Side-chain changes in a nanobody against a calcineurin-like phosphoesterase

The surface covered by this nanobody consisted mostly of loops, with a few helical residues, on a calcineurin-like phosphoesterase from the Terrabacteria group. It mixed aromatic rings and prolines with charged side chains and exposed backbone.

Target sequence: MRVLFIGDVFGTLGQKALAKYLPKLKEEYKPNLIFLNGENIDKGFGISEKIYKDLMKQGISVVTMGNHTFRNKQLFEFIEGSNIIRPANYDESVPGNGYKTIKFNDEEVTVINLMGRVFMGDPLDNPFKIVDQILEHITSEHIFVDFHAEATSEKIALAHYLDGRVTAVVGTHTHVPTADAMTFPNGTMYITDIGMTGAKYGILGADVETQVNKFITGLRGRVVEEKEGPLQFNAVFIDTVTNKIKSINIYE

Starting nanobody (VHH) sequence: EVQLVESGGGVVQPGGSLRLSCAASGFDFDDYRMSWVRQAPGKGPEWVSWIMDLGPGKFYADSVKGRFTISRDNSKNTLYLQMNSLRPEDTALYYCARDDYDYSYYSFDYSSQGTLVTVSS

The two are predicted to dock like this:
Amino acid sequence: MRVLFIGDVFGTLGQKALAKYLPKLKEEYKPNLIFLNGENIDKGFGISEKIYKDLMKQGISVVTMGNHTFRNKQLFEFIEGSNIIRPANYDESVPGNGYKTIKFNDEEVTVINLMGRVFMGDPLDNPFKIVDQILEHITSEHIFVDFHAEATSEKIALAHYLDGRVTAVVGTHTHVPTADAMTFPNGTMYITDIGMTGAKYGILGADVETQVNKFITGLRGRVVEEKEGPLQFNAVFIDTVTNKIKSINIYE
Amino acid sequence: EVQLVESGGGVVQPGGSLRLSCAASGFDFDDYRMSWVRQAPGKGPEWVSWIMDLGPGKFYADSVKGRFTISRDNSKNTLYLQMNSLRPEDTALYYCARDDYDYSYYSFDYSSQGTLVTVSS
Repeated sequence: MRVLFIGDVFGTLGQKALAKYLPKLKEEYKPNLIFLNGENIDKGFGISEKIYKDLMKQGISVVTMGNHTFRNKQLFEFIEGSNIIRPANYDESVPGNGYKTIKFNDEEVTVINLMGRVFMGDPLDNPFKIVDQILEHITSEHIFVDFHAEATSEKIALAHYLDGRVTAVVGTHTHVPTADAMTFPNGTMYITDIGMTGAKYGILGADVETQVNKFITGLRGRVVEEKEGPLQFNAVFIDTVTNKIKSINIYE
Repeated sequence: EVQLVESGGGVVQPGGSLRLSCAASGFDFDDYRMSWVRQAPGKGPEWVSWIMDLGPGKFYADSVKGRFTISRDNSKNTLYLQMNSLRPEDTALYYCARDDYDYSYYSFDYSSQGTLVTVSS
């Protein structure tokens, strides 16, 4: 099967970039399933029901999330029954599911969302233990992991731990794409970070002036999305027949 | 002014129970995830538990899972920690904290002064 996995879609410019490039990528790559990290899509923080419904109309199959999952509180009201998953290593009392199994033709496909613990701030269950528990209870032939994490050593360690046990491990969160798309020795496809979709010249999607001033002064402030300018679009294309992963990096 | 005031600490024998309370004021309490943190003598802080602002979502450290229960009453702007089956290693300064609502993941933006819990025979 052919999968397109789109990196952290950030704010209004991320939504513009998705609308502009996704139709072209559908025509070029003809993906069977499209996954997307949506944790920043609503002005940098979380997802609204309106945005979620728009993603479904665009043919997104599963929306993965991260550390900003519930920043838009609307999500509490609609996450149940949706195609949004949130990090599985949050406690089961947290609304939503950490993985989703979908059918494509005669195959089962599972998408797992996990969050890293190194430099992430939140106390969480161990993602290495949680993923083992999930894998004990699923029989899907194709398993995709979005590992939303900061530390590259933690990302690479999880990918080696899962090598030969899952179809692909893709990293998200840092918003900067890495040049290391590869297939691991036992067949698992990997990239350290897909990168973000949104502003080309923002600071990881945020307004340049406010973020530079934050670093100069050391004062905390609200993150404001970069509102105008050229776009970037970062994704990976995964082909389970050829067992190859390819970066897609578009800069205007 | 954001204020967090804890109460309910004290001395208890092993196997005993205590209930901590944290009264919140100066902000919209039901907009924030809240945490309990403890610091044992000579050790760094440990994140004991958190509870989501409006949902049932909770977290417990492995060291307290099954023994401690976090809860909140948003109508009273109060956070609770029910501590059962207490052990000597639970001896610490306990404080409540408001999670950073903005982009930062590295610290709480406000915390209480702390209440001492001593578990000894």

All structures and effects on binding described here were computed, not measured, and reflect how a predictive model judged the interface. Numbering runs sequentially along each chain, with no antibody scheme, and residues belong to the nanobody unless assigned to the target. Each candidate was built on and compared with the parent, the best design up to that point.

The double mutation R33→N/K58→P was predicted to weaken binding. In the parent, R33 formed a salt bridge with target D122, and the backbone of K58 hydrogen-bonded to target S93. The candidate could not be placed on the target with confidence. Asparagine lacks the positive charge and proline lacks a backbone NH, so either mutation could have been responsible.

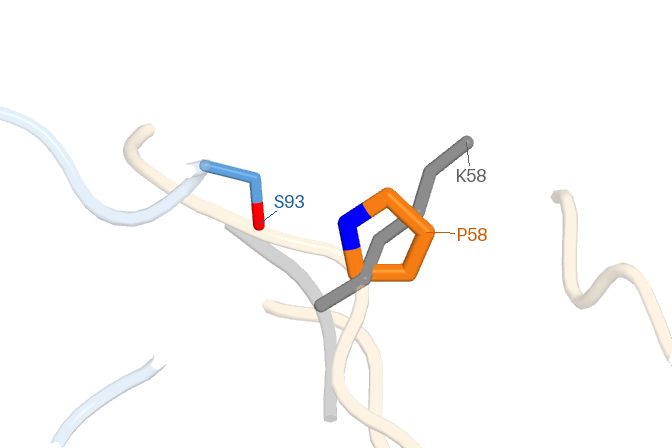
K58→P near target S93, with the candidate laid onto the parent's pose, the old side chain gray, the new one orange and the target blue. In every panel, a dashed line is a polar contact in that particular model; the text counts only contacts that most of the models share.

With Y103→Q, predicted binding was essentially unchanged, and the parent stayed. The tyrosine rested against target F45, H68 and V223, which glutamine only grazed. Meanwhile Y106 gained a contact with target D122, perhaps offsetting the lost packing.

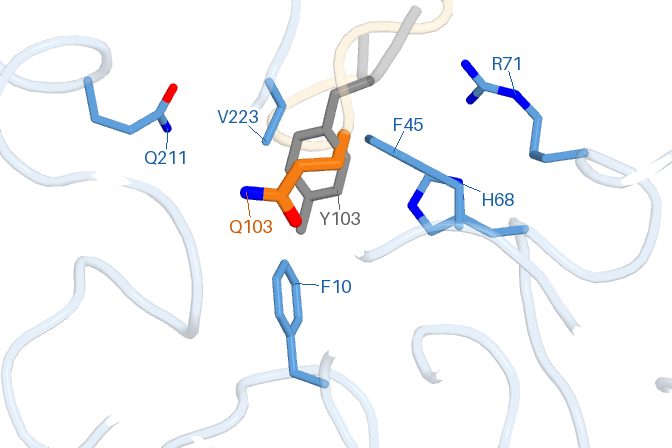
Y103→Q among target residues including F45, H68 and V223.

The calculation disfavored Y106→F. The tyrosine had no consistent contact with the target, yet removing its hydroxyl left the nanobody without a reliable modelled position. The contacts did not explain this result.

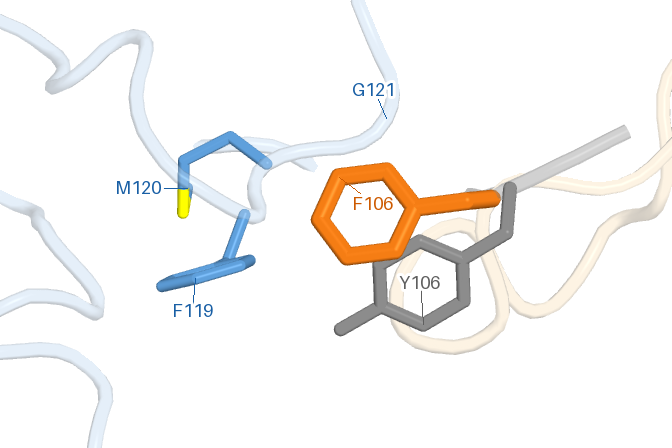
Y106→F beside target F119, M120 and G121.

The candidate carrying Y32→L/G57→P was less likely to bind, by the model. Y32 had no regular target partner, while G57 lay just within reach of target S93, V94 and P95. No convincing complex emerged after the change. Proline may have restricted a backbone that needed glycine's freedom, or leucine may have supported its own loop poorly.

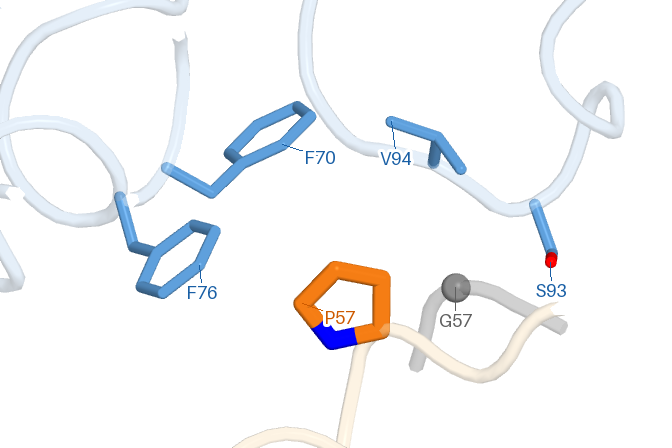
G57→P with target F70, F76, S93 and V94.

D53→Q was predicted to boost binding greatly, and this candidate became the parent. Aspartate had only brushed target K73 and F76. Glutamine hydrogen-bonded to the backbone of target F70 and lay against target F76. Its extra methylene probably supplied the reach, and a neutral amide is easier to bury beside an aromatic ring than a carboxylate. Elsewhere, contact with target D122 passed from W47 to Y106.

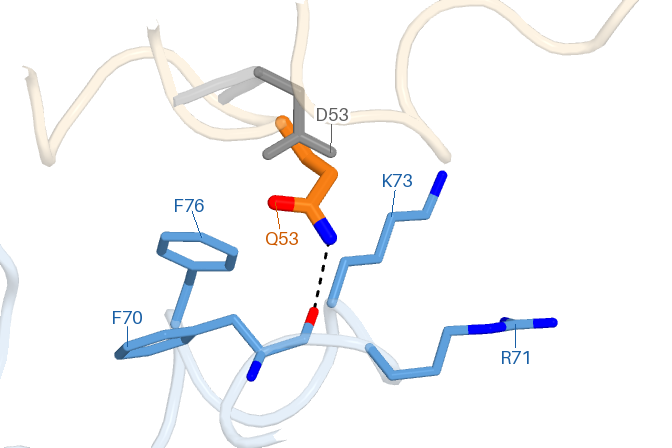
D53→Q with target F70, R71, K73 and F76.

Y101→F left the modelled interface about as good as before and was not kept. Both rings packed against target R71, suggesting that the hydroxyl added little to this contact.

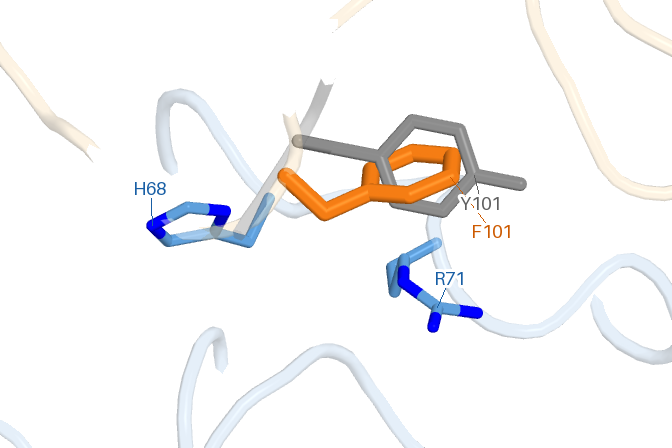
Y101→F next to target H68 and R71.

With G57→Y/K58→Y, the modelled interface deteriorated sharply. Both original residues used their backbones to hydrogen-bond with target S93, and the candidate had no dependable binding orientation. Such bonds require the chains to approach closely, which bulky rings may have prevented, although neither tyrosine was tested alone.

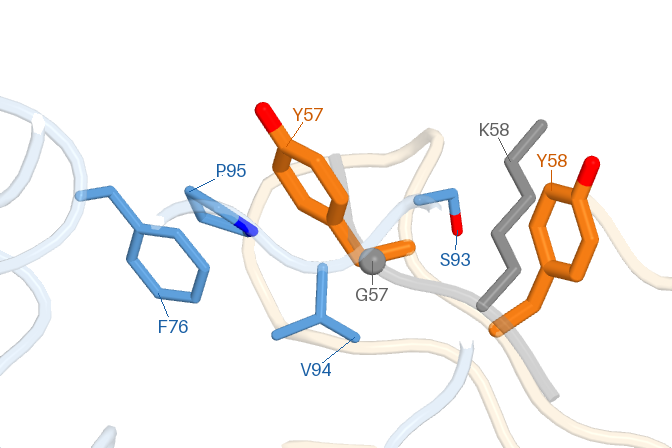
G57→Y/K58→Y with target F76, S93, V94 and P95.

D30→R was predicted to diminish binding. Aspartate formed a salt bridge with target K73, whereas arginine merely lay against it. Replacing an attractive pair with two positive charges was the likely cost, and a new contact between W47 and target G121 did not make up for it.

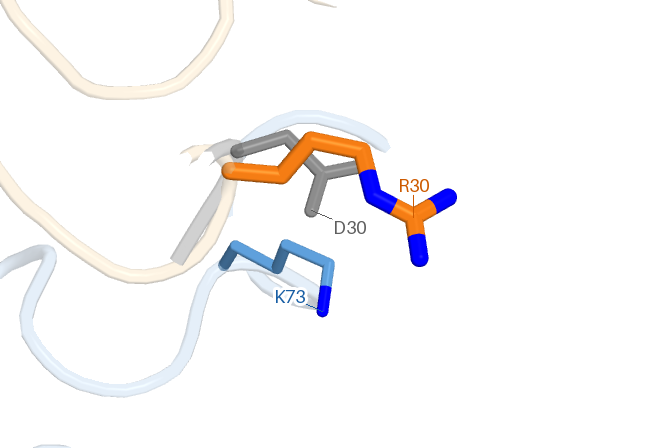
D30→R beside target K73.

The calculation favored K58→H/Y106→F, and both mutations were carried forward. H58 retained the backbone hydrogen bond to target S93 and added packing against that residue. F106 kept the tyrosine's contacts with target G121 and D122, reached target P123, and made a backbone-to-backbone hydrogen bond with target M120. W50 also gained a hydrogen bond to the backbone of target P123, while F59 picked up target L124 and D125.

Y106→F alone had been disfavored in the starting design, where position 106 was not steadily engaged. Its effect may have depended on its surroundings, or H58 may have supplied the gain. The pair did not separate these possibilities.

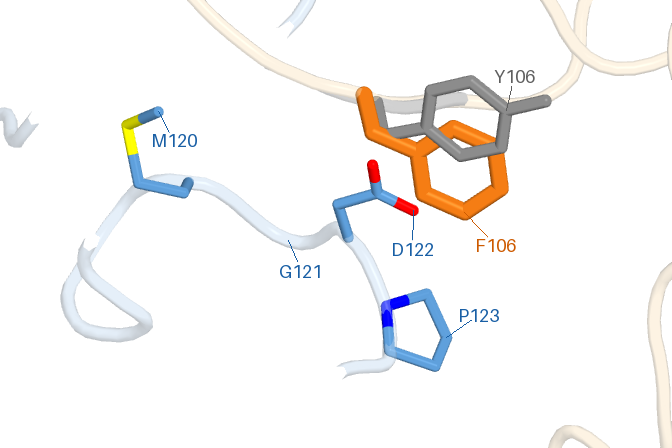
Y106→F with target M120, G121, D122 and P123.

W50→M was predicted to strengthen binding and gave the next parent. Tryptophan had touched target Y90, V94 and P123 and hydrogen-bonded to the proline's backbone, while methionine kept only the packing against that proline. However, F59 left target L124 and D125 for target Y90 and V94, and the backbone of Y101 gained a hydrogen bond to target H68. The smaller, flexible side chain seemingly let F59 settle onto the hydrophobic patch, showing why a mutation should be judged together with its neighbors.

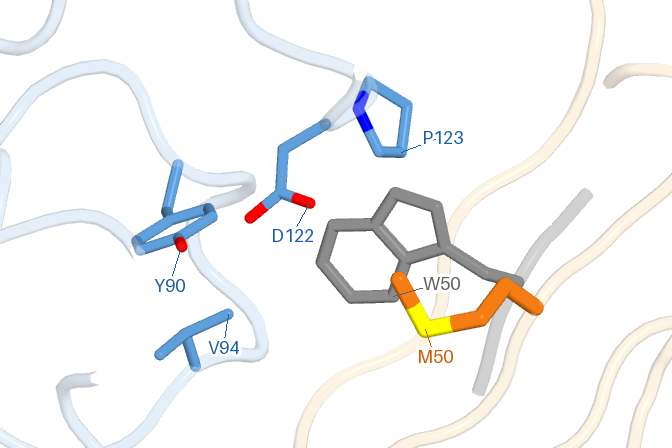
W50→M with target Y90, V94, D122 and P123.

S107→E made no appreciable difference to predicted binding, so serine stayed. A hydrogen bond to target R220 became a salt bridge, while D102 lost its packing against target F45. Charged groups give up favorable contact with water when they pair, which may be why the bridge brought no advantage.

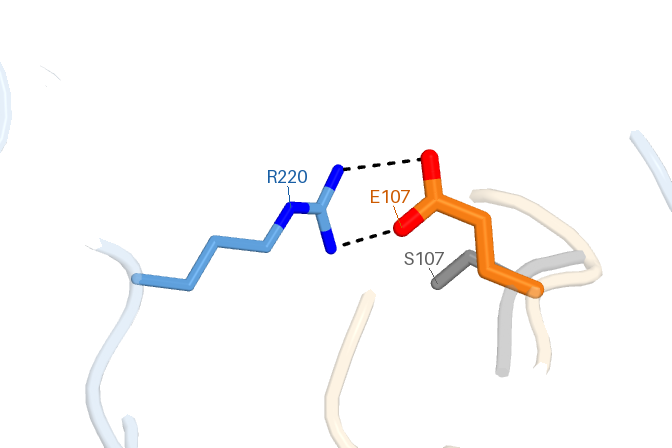
S107→E beside target R220.

The D31→E candidate was about as likely to bind as the parent, by the model, and was set aside. Both acids formed a salt bridge with target K73, and the longer glutamate also packed against it. The pairing appeared to tolerate either length.

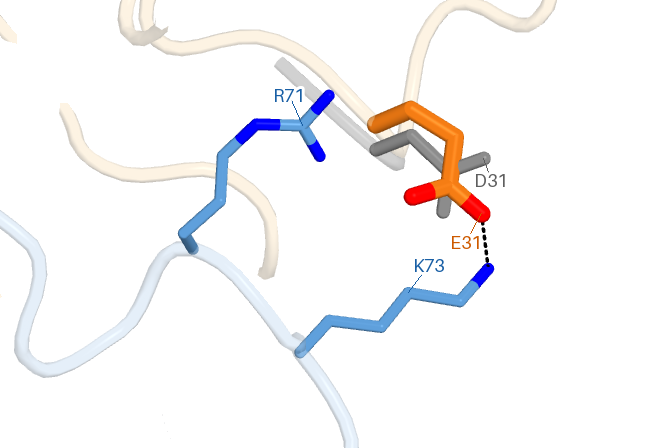
D31→E near target R71 and K73.

F59→H was strongly disfavored by the calculation. Phenylalanine spanned target Y90, D91, V94 and P123, whereas histidine touched only target P123 and L124. The smaller, more polar ring was probably a poor match for this largely hydrophobic patch, particularly with W50 no longer there to cover it. Y103 gained a contact with target K214, without rescuing the candidate.

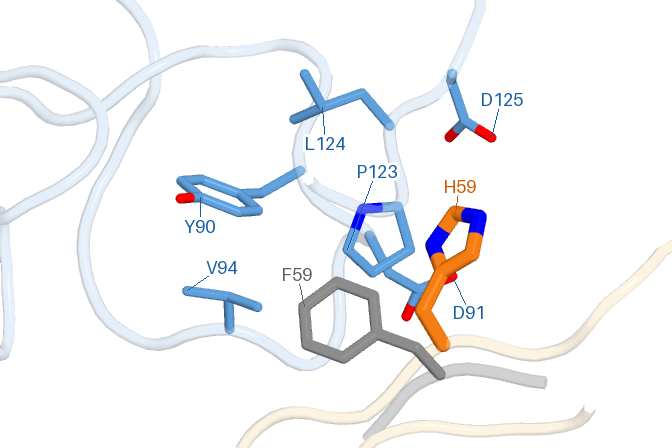
F59→H with target Y90, D91, V94, P123, L124 and D125.

G57→L/Y103→N was predicted to weaken binding severely. In the parent, G57 shared a backbone-to-backbone hydrogen bond with target S93, and Y103 by now lay against target R220 and V223 while hydrogen-bonding to the backbone of target G221. The candidate's placement was uncertain. The earlier tolerance of glutamine at 103 cast suspicion on the loss of glycine, but asparagine is shorter and the parent had changed, so the cause remained open.

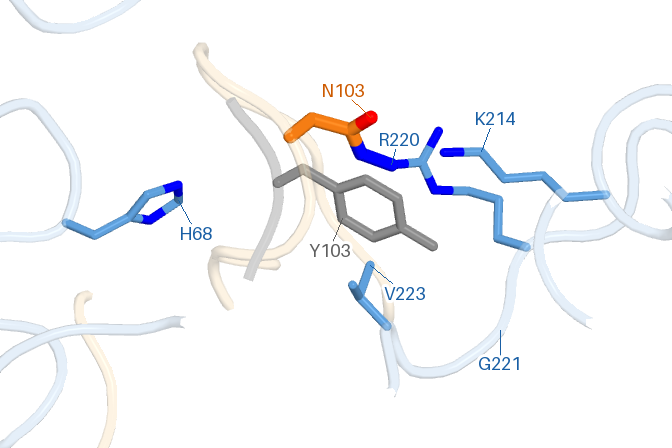
Y103→N with target H68, K214, R220, G221 and V223.

The calculation was indifferent to D102→E, and aspartate was retained. It packed against target F45 and formed a salt bridge with target R71. Glutamate bridged to both target R71 and R222 and hydrogen-bonded to the backbone of target V223, but Y101 lost its hydrogen bond and packing with target H68. The gains and losses plausibly cancelled.

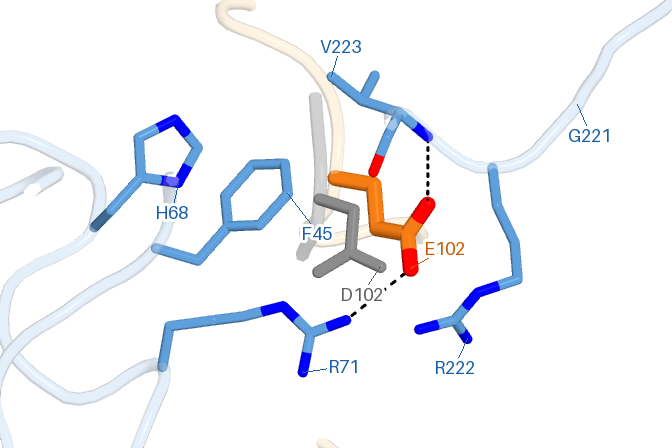
D102→E with target F45, H68, R71, G221, R222 and V223.

R33→W caused a large deterioration in the modelled interface. The salt bridge to target D122 disappeared, and tryptophan made only glancing contact with target F70 and D122. M50 also lost target P123, M52 lost target Y90, and Y101 lost its backbone hydrogen bond to target H68, although P56 gained target F76. Besides removing the charge, the bulky ring seemed to unsettle the surrounding fit.

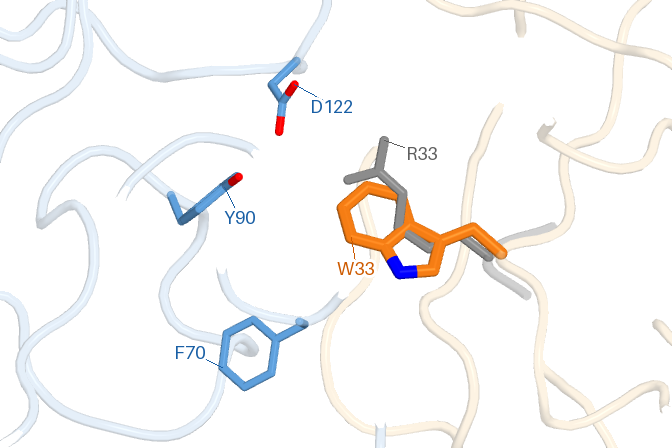
R33→W with target F70, Y90 and D122.

The best design overall carried W50→M/D53→Q/K58→H/Y106→F. It was far more likely to bind than the starting nanobody, by the model, and its interface was predicted with confidence.

Final sequence: EVQLVESGGGVVQPGGSLRLSCAASGFDFDDYRMSWVRQAPGKGPEWVSMIMQLGPGHFYADSVKGRFTISRDNSKNTLYLQMNSLRPEDTALYYCARDDYDYSYFSFDYSSQGTLVTVSS

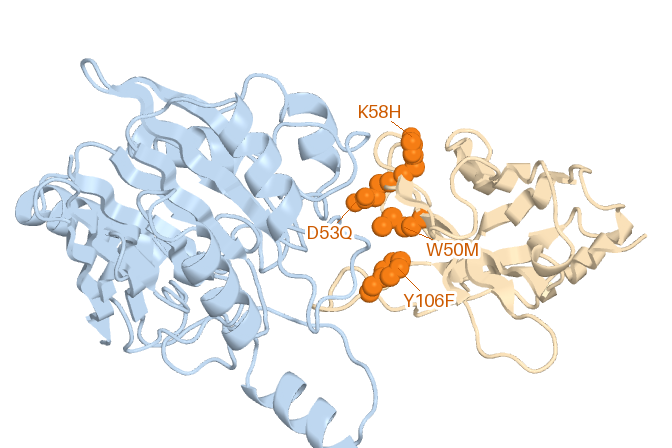
The whole final complex, with the target pale blue, the nanobody pale orange and the side chains that differ from the start shown as orange spheres.

Against this target, the predictions favored hydrophobic packing combined with backbone hydrogen bonds. Glutamine at 53 reached the backbone of target F70 and the ring of target F76. Phenylalanine at 59 covered target Y90, V94 and P123, accompanied by methionine at 52 and by methionine in preference to tryptophan at 50. Glycine at 57 and histidine at 58 held target S93, with H58 and F106 favored as a pair.

The predictions also favored complementary charges: arginine at 33 for target D122, and acids at 30 and 31 for target K73. D100 and D102 paired with target R220 and R71, respectively, and either tyrosine or phenylalanine served at 101. Glutamate at 31, 102 or 107 brought no computed benefit. The changes to avoid, by the model, were a positive charge at 30, a bulky neutral ring at 33, a polar ring at 59 and probably any replacement of G57, though that was only ever tested alongside a second mutation.